Mutational analysis of an antibody Fv designed against a bacterial HMA domain

The target is a bacterial protein containing a heavy-metal-associated (HMA) domain. The site comprises an exposed helix, the loop and strand that follow it, and part of a second helix.

Target sequence: MNDTLKFKTNIKCSSCVAKVTPFLDAEEGIKQWQVDTTTADKILTVETNGMTESEIKEAVEKLGFKIESV

Starting Fv: VH: EVKLDETGGGLVQPGRPMKLSCVASGFTFDDYYFNWVRQSPEKGLEWVAQINREIYNYETYYSDSVKGRFTISRDDSKSSVYLQMNNLRVEDMGIYYCTGPRMIGRYWGQGTSVTVSS VL: DVVMTQTPLSLPVSLGDQASISCRSSQSFDEELAPSLLRWYLQKPGQSPKVLIYKASKLESGVPDRFSGSGSGTDFTLKISRVEAEDLGVYFCSQTLGYSTTFGGGTKLEIK

Co-folded model of the target and the binder:
């Protein structure tokens, strides 16, 4: 059973999603991901396949976005 | 098995329109964004257009060479991606590929050939 | 505008040779992040391109381990340790920035 992790982020818009997309798509440890940009919290939802919460946070922070555990 | 099947190519005169289709199977179509990439002997592989999924309002992006002339669209109920090409030019000639899911270029269809000639 | 420059344009080999193909991007990205953007493809005669390597060094499922990729920043290399007949064709690299992808001009791997 894959874990589903959720994070509050500041990934606000389609161009922000486009910036993170090539990096998140390249991670085999992420089975699926999406950002709900319609809510205030900009929730990133990740279905993991081996990537840890801290690894995901580090990757997103390196791209210049804020991220915190829900 | 992921499959992408492009159709709609053929011979067309400069200035005329043509519409390409790509039918996808083997994955949940609605979860992914899609791209068109074309290939010609002169310019090699070129990214053409991208369309995102419903959660991102089907946002579209175009290379500068086709902006204003080409329109990418999708019909999730038919698991299909389309490329409407208006005012075709000789430099648009080539093999057009539909690519996805997930990363551009991870899976490619067989391509459909577009010949622009008077 | 990003330009991806591949060298050589043509690489004649004998079966069993080692092969090395270079890809250089005109636009650098963070050294630690740049590999995530870089992919390699093989297009065999009469076929569509197929991905071989993503994240600069990760083999796609089903790709033999005689293929390897390396590099960071703007300079990336694909190597084949022992060329087999099934490896012949045109190799492309690509880099994706946001929604836009730029491909290299290709390297034709062919028999001497």
């Amino acid at each position: 059973m894959n874990d589903t992790l959720k994070f509050k982020t500041n990934i606000k818009c389609s161009s922000c999603v486009a910036k993170v997309t090539p990096f998140l798509d390249a991670e085999e440890g992420i089975k699926q991901w999406q950002v709900d940009t319609t809510t205030a919290d900009k929730i990133l939802t990740v279905e993991t396949n081996g990537m840890t919460e801290s690894e995901i946070k580090e990757a997103v922070e390196k791209l210049g976005f804020k991220i915190e555990s829900v | 098995e992921v499959k992408l099947d492009e159709t709609g190519g053929g011979l067309v005169q400069p200035g005329r329109p043509m519409k390409l289709s790509c039918v996808a199977s083997g994955f949940t179509f609605d979860d992914y964004y899609f791209n068109w990439v074309r290939q010609s002997p002169e310019k090699g592989l070129e990214w053409v257009a991208q369309i995102n999924r419903e959660i991102y309002n089907y946002e579209t992006y175009y290379s500068d060479s086709v902006k204003g002339r080409f329109t990418i669209s999708r019909d999730d109920s038919k698991s299909s991606v389309y490329l409407q090409m208006n005012n075709l030019r000789v430099e648009d000639m080539g093999i057009y590929y539909c690519t996805g899911p997930r990363m551009i270029g991870r899976y490619w269809g067989q391509g459909t050939s577009v010949t622009v000639s008077s | 505008d990003v330009v991806m420059t591949q060298t050589p344009l043509s690489l004649p080999v004998s079966l069993g040779d080692q092969a090395s193909i270079s890809c250089r991007s005109s636009q650098s990205f963070d050294e630690e992040l740049a590999p995530s953007l870089l992919r390699w493809y093989l297009q065999k005669p009469g076929q569509s391109p197929k991905v071989l390597i993503y994240k600069a060094s990760k083999l796609e499922s089903g790709v033999p381990d005689r293929f390897s990729g390396s590099g960071s920043g703007t300079d990336f290399t694909l190597k084949i340790s022992r060329v087999e007949a099934e490896d012949l064709g045109v190799y492309f690299c690509s880099q994706t920035l946001g929604y836009s992808t730029t491909f290299g001009g290709g390297t034709k791997l062919e028999i001497k």

Residues are numbered sequentially along each chain, not by an antibody scheme. Initially, VH faces the target's strand around Gln34 and helix residues such as Asp25, while VL covers the target's Pro22 and Phe23 and reaches Lys62. All structures and binding effects here come from computation, not measurement. Each mutant is built on the running best, at first the starting Fv, and compared with it.

VH p.Tyr56Lys replaces a CDR-H2 residue that rests on target Val17 and hydrogen-bonds to the backbone of target Val35. In our computational screen, it is predicted to weaken binding greatly. No reliable binding mode emerges, so the cause is uncertain, although a flexible lysine may be a poor substitute for the ring's packing.

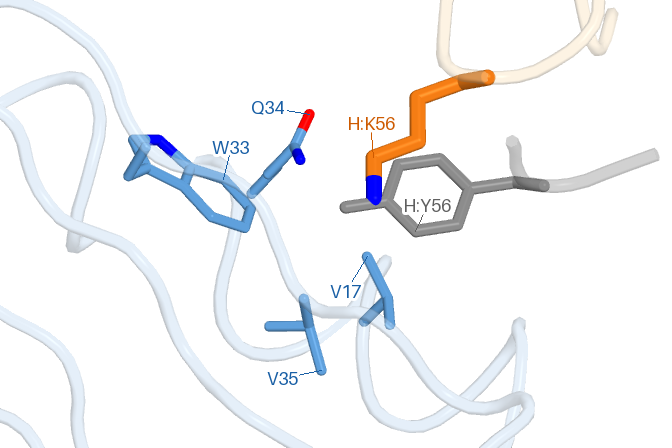
VH p.Tyr56Lys beside target Val17, Trp33, Gln34 and Val35, with the old side chain gray, the new one orange and target residues blue. Each close-up shows one of several predicted models, with close polar atoms joined by dashes; the text goes by what most predictions agree on, which may be fewer bonds.

VH p.Tyr32Phe removes the hydroxyl from a CDR-H1 residue that only grazes target Gln32. Relative to the running best, the modelled interaction is neither stronger nor weaker. Phenylalanine makes no steady contact, while VH Glu59 settles against target Ser14. The hydroxyl seems to contribute little, and the starting Fv is retained.

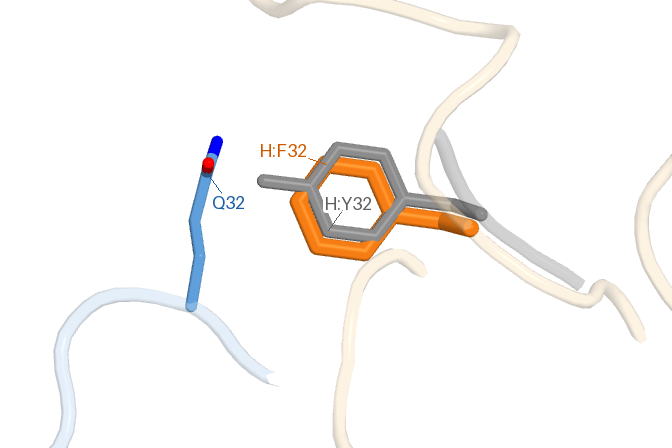
VH p.Tyr32Phe with target Gln32.

VL p.Leu33Glu alters a CDR-L1 residue that lies against target Phe23, Lys62 and Leu63. The predicted verdict is strongly destabilizing for binding. Glutamate merely brushes Lys62, and VL Ser36 also leaves Phe23, despite some new VH contacts. A carboxylate is costly to strip of water and probably cannot replace leucine on this largely hydrophobic patch, even with a lysine nearby.

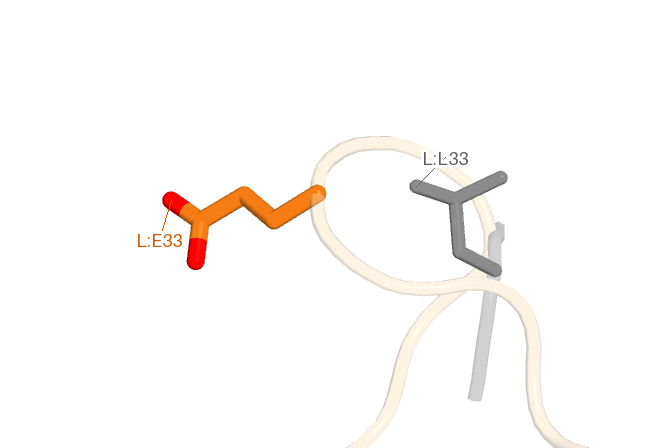
VL p.Leu33Glu, with the old binder superimposed on the new pose and no target residue close enough to draw.

VH p.Asp31Leu + VH p.Arg102Tyr + VL p.Leu33His changes three loops. Asp31 grazes target Gln32, and Leu33 covers the hydrophobic patch. Arg102, in CDR-H3, packs and forms a salt bridge with target Asp25 and hydrogen-bonds to the backbone of target Leu24, Asp25, Glu27, Ile30 and Lys31. The variant's predicted grip is far looser than before, and the complex cannot be modelled with confidence. Tyrosine cannot reproduce arginine's many hydrogen bonds, but the three effects are inseparable here.

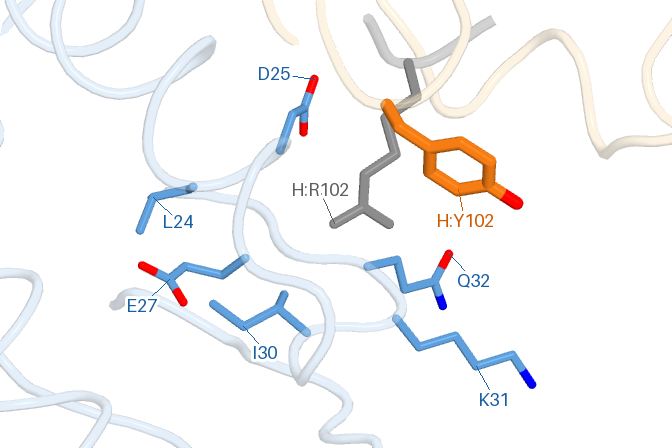
VH p.Arg102Tyr with target Leu24, Asp25, Glu27, Ile30, Lys31 and Gln32.

VL p.Leu37Trp enlarges a CDR-L1 side chain seated against target Pro22 and Phe23. This mutant is predicted to underperform the running best by a wide margin. It finds no dependable placement on the target. Since both residues are hydrophobic, size or shape is the likelier problem: an indole may not fit where leucine does.

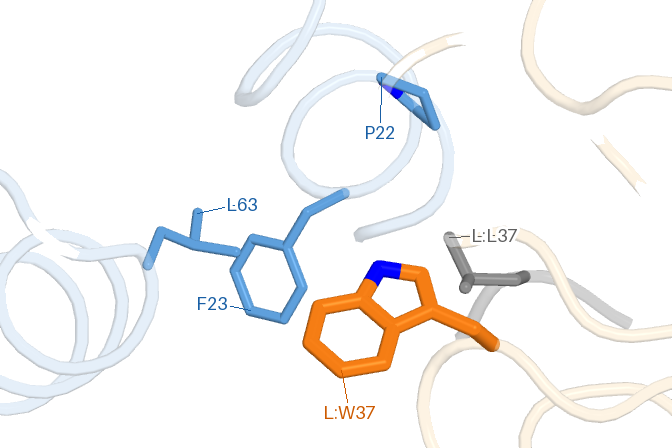
VL p.Leu37Trp with target Pro22, Phe23 and Leu63.

VL p.Glu32Asp shortens the CDR-L1 residue that forms a salt bridge with target Lys62. It is predicted to leave binding essentially unchanged. Aspartate keeps the bridge, presumably because the flexible lysine accommodates the missing methylene. The mutation is not carried forward.

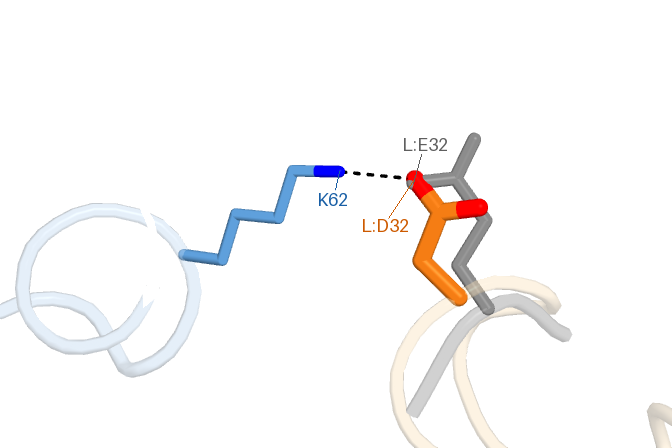
VL p.Glu32Asp with target Lys62.

VH p.Arg102Phe + VL p.Leu33Val + VL p.Gly98Glu replaces the hydrogen-bonding arginine, the leucine on target Phe23, and a CDR-L3 glycine in slight contact with target Ala18, Lys19 and Pro22. Together they make the computed interaction much weaker, leaving no trustworthy pose. Phenylalanine has no side-chain hydrogen-bond donors and valine has less reach than leucine; either or both could be responsible.

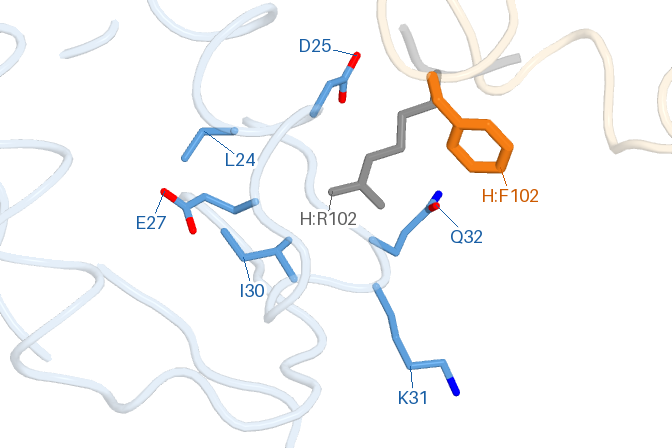
VH p.Arg102Phe with target Leu24, Asp25, Glu27, Ile30, Lys31 and Gln32.

VH p.Tyr32Phe + VH p.Tyr56Asn + VL p.Tyr99Glu replaces three tyrosines. The first grazes target Gln32, the second engages target Val17 and Val35, and the third, in CDR-L3, brushes target Ala18. The combination is computed to be destabilizing for binding. Asn56 keeps the Val35 backbone bond and adds one to target Thr37, but leaves Val17. Phe32 leans on Gln32, and Glu99 remains marginal. New polar bonds may not repay the lost hydrophobic packing, although the added charge could also matter.

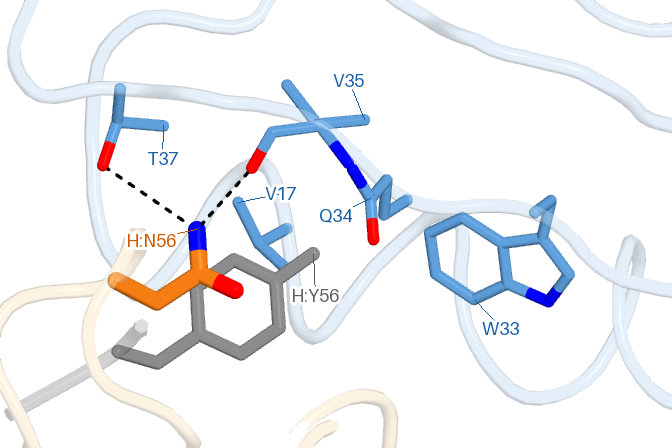
VH p.Tyr56Asn with target Val17, Trp33, Gln34, Val35 and Thr37.

VH p.Tyr33Lys + VH p.Arg102Gln + VH p.Met103Gly changes three residues that converge on target Asp25. Tyr33, in CDR-H1, hydrogen-bonds to it and rests on target Thr21; Arg102 supplies the salt bridge and backbone bonds; Met103 lies against it. The modelled grip is far looser than before, with no credible arrangement of the complex. Removing so much packing and hydrogen bonding around one residue plausibly dismantles the centre of the interface.

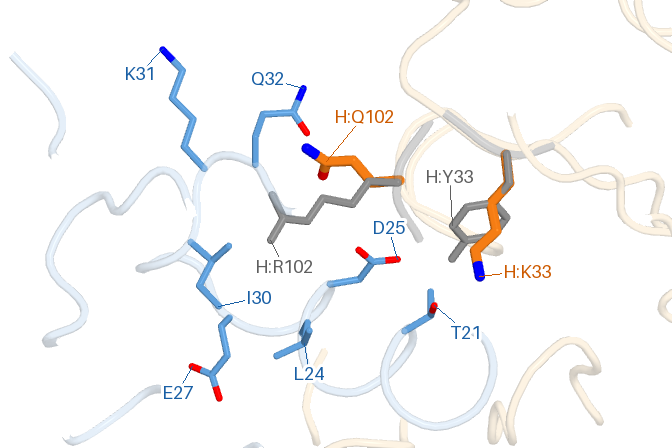
VH p.Arg102Gln and VH p.Tyr33Lys, superimposed on the earlier design's pose, with target residues including Thr21, Asp25 and Gln32.

VH p.Tyr33Trp + VH p.Arg53Ala + VH p.Tyr56Arg replaces the partner of target Thr21 and Asp25, a CDR-H2 arginine hydrogen-bonded to target Gln34, and the tyrosine on target Val17 and Val35. The mutant roughly matches the running best in predicted binding and is not adopted. The new tryptophan lies against Asp25, and Ala53 only skims target Gln32. Arg56 contacts target Trp33 and takes over the Asp25 salt bridge from Arg102, while VH Arg106 pairs with target Glu28. Gains appear to offset losses, so position 56 can accept a positive charge in this rearranged setting.

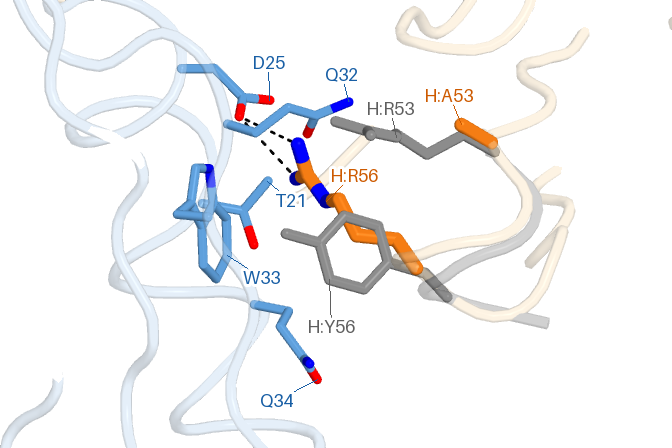
VH p.Tyr56Arg and VH p.Arg53Ala, with the old binder superimposed on the new pose, near target Thr21, Asp25, Gln32, Trp33 and Gln34.

VH p.Met103Val + VL p.Leu38Ile + VL p.Gly98Glu changes the methionine on target Asp25, a CDR-L1 leucine without steady target contact, and the glycine near target Ala18, Lys19 and Pro22. The screen predicts stronger binding, and this becomes the running best. Val103 still meets Asp25, Ile38 stays off the target, and Glu98 packs against Ala18 and Lys19. Filling the space beside glycine, with an acid near a lysine, is a plausible benefit, though no mutation is isolated. The earlier loss involving Glu98 probably arose from its companions.

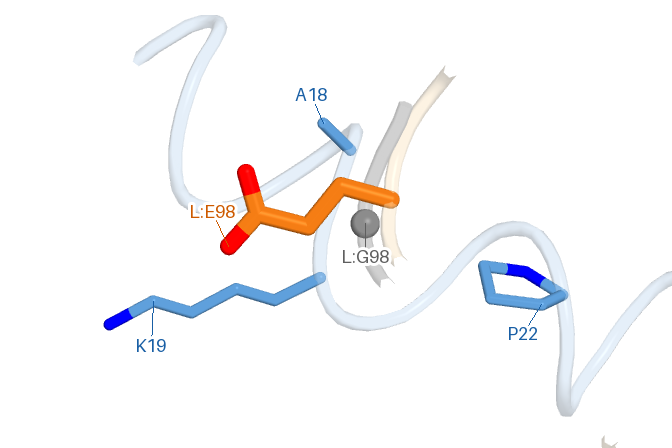
VL p.Gly98Glu with target Ala18, Lys19 and Pro22.

VH p.Tyr32Arg replaces the ring that grazes target Gln32. Relative to the running best, the predicted interaction is weaker, although arginine gains a hydrogen bond to Gln32. The contacts do not explain this. Because phenylalanine alone is tolerated here, the ring may help support the loop.

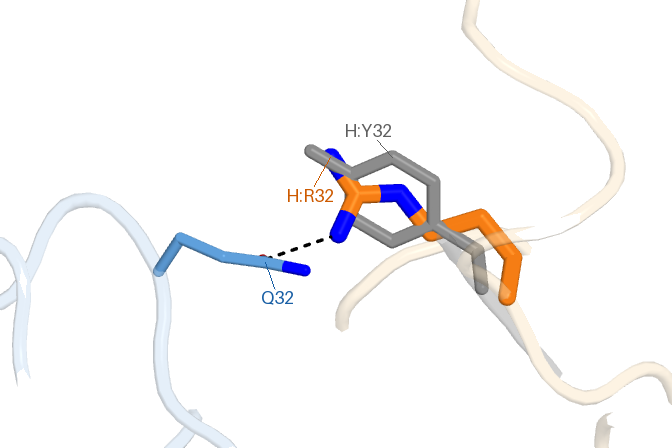
VH p.Tyr32Arg with target Gln32.

VH p.Asp31Leu, now on its own, replaces the CDR-H1 aspartate that hardly reaches target Gln32. The computed verdict is stabilizing for binding, and the mutation joins the running best. Leu31 packs against Gln32 and hydrogen-bonds to it through its own backbone. An uncharged side chain probably approaches more easily than a strongly hydrated carboxylate. This also suggests that leucine was not the cause of the loss in the earlier triple mutant.

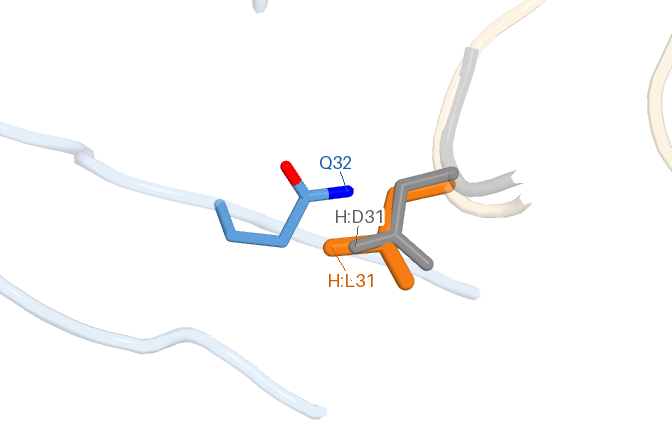
VH p.Asp31Leu with target Gln32.

VL p.Tyr54Ile alters a framework residue that lies against target Glu28. The predicted grip is no tighter or looser than before, so tyrosine stays. Isoleucine only skims target Ala26 and Glu28, implying that this peripheral contact contributes little.

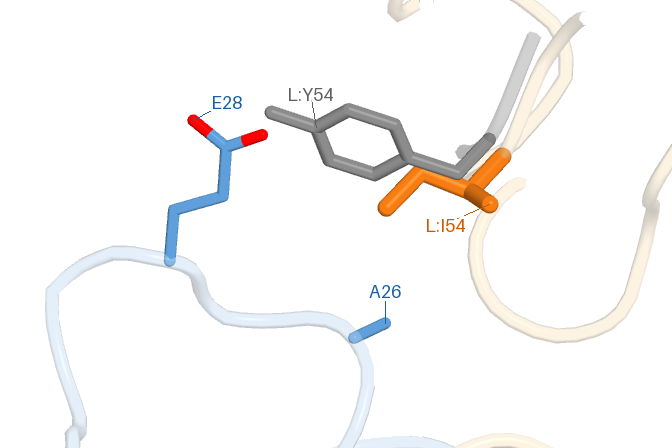
VL p.Tyr54Ile with target Ala26 and Glu28.

VH p.Asn52Gln + VH p.Pro101Ile + VH p.Ile104Arg changes one CDR-H2 and two CDR-H3 residues, none in steady contact with the target. This mutant is predicted to outperform the running best and replaces it. Gln52 remains uninvolved and Ile101 brushes target Asp25. Arg104 lies across target Ala26 and Glu28 and forms a backbone-to-backbone hydrogen bond with Asp25. Meanwhile, VH Arg102 gives up its bond to the Asp25 backbone and engages target Gln32, which VH Leu31 and Tyr32 largely release, and VH Glu59 meets target Ser14. Removing proline may let CDR-H3 reseat, and arginine suits the acidic surroundings, but the credit belongs to the set.

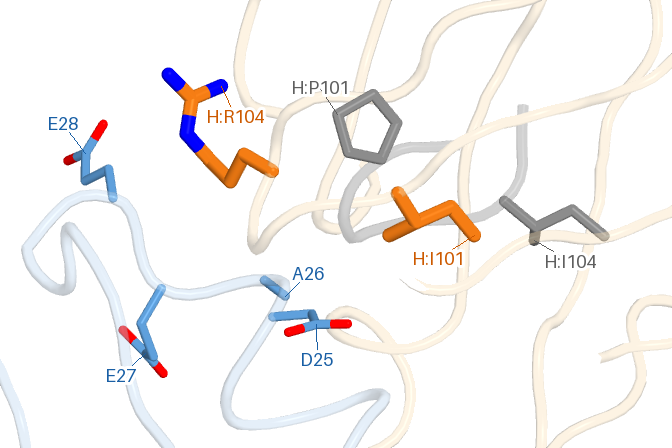
VH p.Ile104Arg and VH p.Pro101Ile, with the old binder superimposed on the new pose, near target Asp25, Ala26, Glu27 and Glu28.

VH p.Tyr33Asn + VL p.Tyr54Leu + VL p.Leu97Ala replaces the partner of target Thr21 and Asp25, the tyrosine now hydrogen-bonded to target Glu28, and a CDR-L3 leucine grazing target Pro22. The combination is predicted to weaken binding greatly. Asn33 has no steady contact, Leu54 rests on Glu28, and Ala97 remains marginal. VH Arg102 leaves target Gln32 as VH Leu31 returns to it. Given the earlier tolerance at VL position 54, losing the VH ring is the leading suspect, though untested alone.

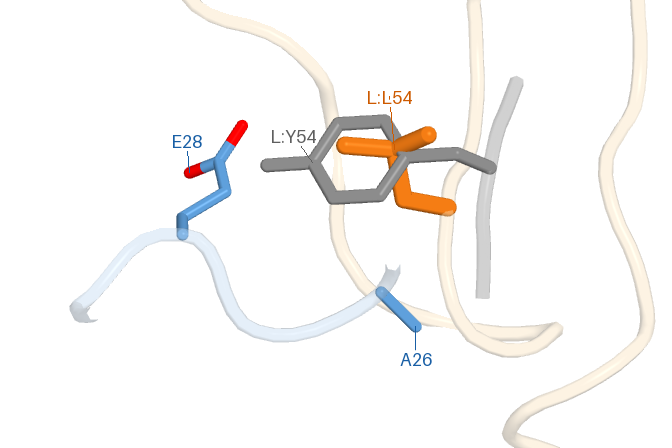
VL p.Tyr54Leu with target Ala26 and Glu28.

VH p.Tyr56Val + VH p.Glu59Asn + VH p.Arg102His replaces the tyrosine on target Val17, Gln34 and Val35, the CDR-H2 glutamate on target Ser14, and the arginine on target Gln32. The modelled interaction becomes far weaker. Val56 keeps only Val17, Asn59 still meets Ser14, and His102 scarcely reaches target Lys31. VH Arg53 loses its bond to Gln34, and VH Arg104 its bond to target Asp25. The shorter side chains probably loosen the hold of both loops.

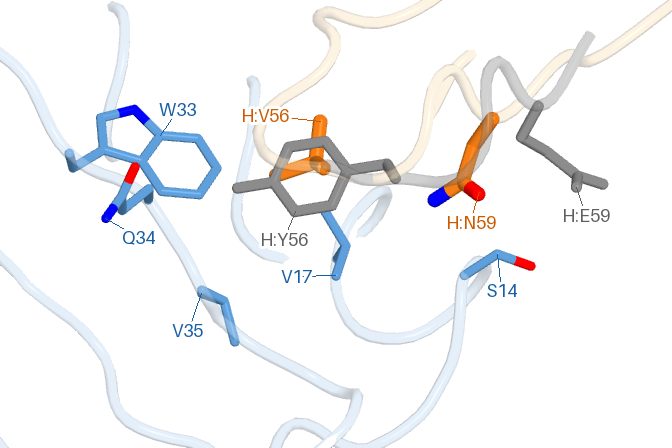
VH p.Tyr56Val and VH p.Glu59Asn with target Ser14, Val17, Trp33, Gln34 and Val35.

VH p.Leu31Trp + VL p.Glu32Leu + VL p.Leu97Val changes the leucine now grazing target Gln32, the glutamate paired with target Lys62, and the leucine near target Pro22. The predicted verdict is neutral for binding, and the running best stands. Trp31 spreads over target Gln32 and Gln34, VL Leu32 loses the salt bridge, and Val97 stays marginal. Added packing may balance the lost ion pair, or both may matter little.

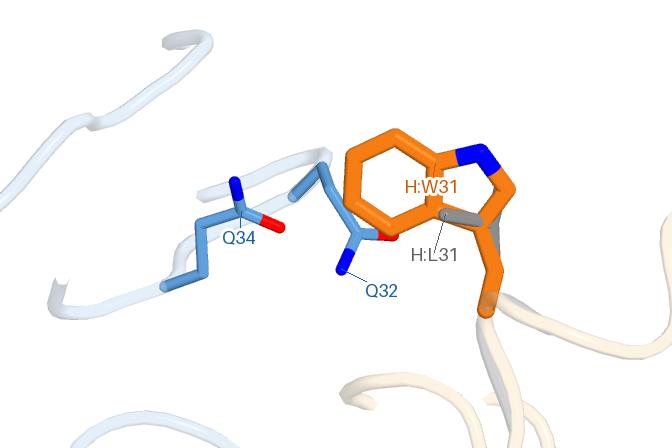
VH p.Leu31Trp with target Gln32 and Gln34.

The best design overall carries VH p.Asp31Leu + p.Asn52Gln + p.Pro101Ile + p.Met103Val + p.Ile104Arg and VL p.Leu38Ile + p.Gly98Glu. It is predicted to bind far more strongly than the starting Fv, with a confidently modelled interface.

Final Fv: VH: EVKLDETGGGLVQPGRPMKLSCVASGFTFDLYYFNWVRQSPEKGLEWVAQIQREIYNYETYYSDSVKGRFTISRDDSKSSVYLQMNNLRVEDMGIYYCTGIRVRGRYWGQGTSVTVSS VL: DVVMTQTPLSLPVSLGDQASISCRSSQSFDEELAPSLIRWYLQKPGQSPKVLIYKASKLESGVPDRFSGSGSGTDFTLKISRVEAEDLGVYFCSQTLEYSTTFGGGTKLEIK

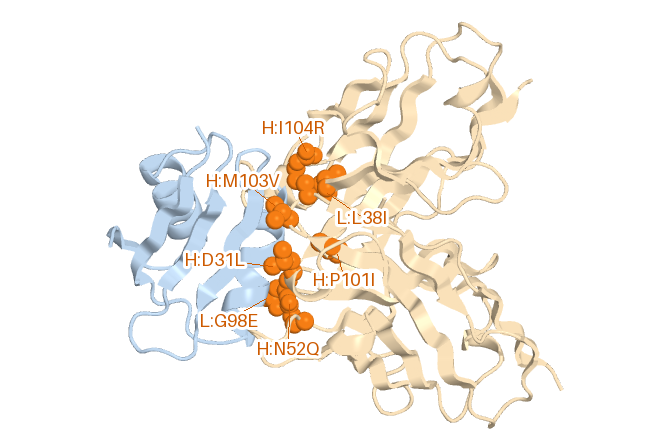
The whole final complex, with the target pale blue, the binder pale orange and side chains that differ from the start as orange spheres.

Against this target, the predictions favor a binder that combines hydrophobic cover with hydrogen bonds. The patch around target Phe23 and Leu63 suits leucine at VL positions 33 and 37, flanked by VL Phe29. Target Thr21 and Asp25 suit an aromatic residue at VH position 33, while VH Tyr56 both covers target Val17 and bonds to the Val35 backbone. Arginine is favored at VH position 102, where every mutant lacking it fares much worse, although each carries other mutations too.

Around that core, the predictions favor leucine over aspartate at VH position 31 and, as parts of combinations, VL Glu98 against target Ala18 and Lys19 and VH Arg104 along target Asp25 to Glu28. VL positions 32 and 54 appear more permissive. The changes to avoid are an acid at VL position 33, tryptophan at VL position 37, arginine at VH position 32, a lone lysine substitution at VH position 56 and, more tentatively, small replacements for VH Tyr33 or Tyr56.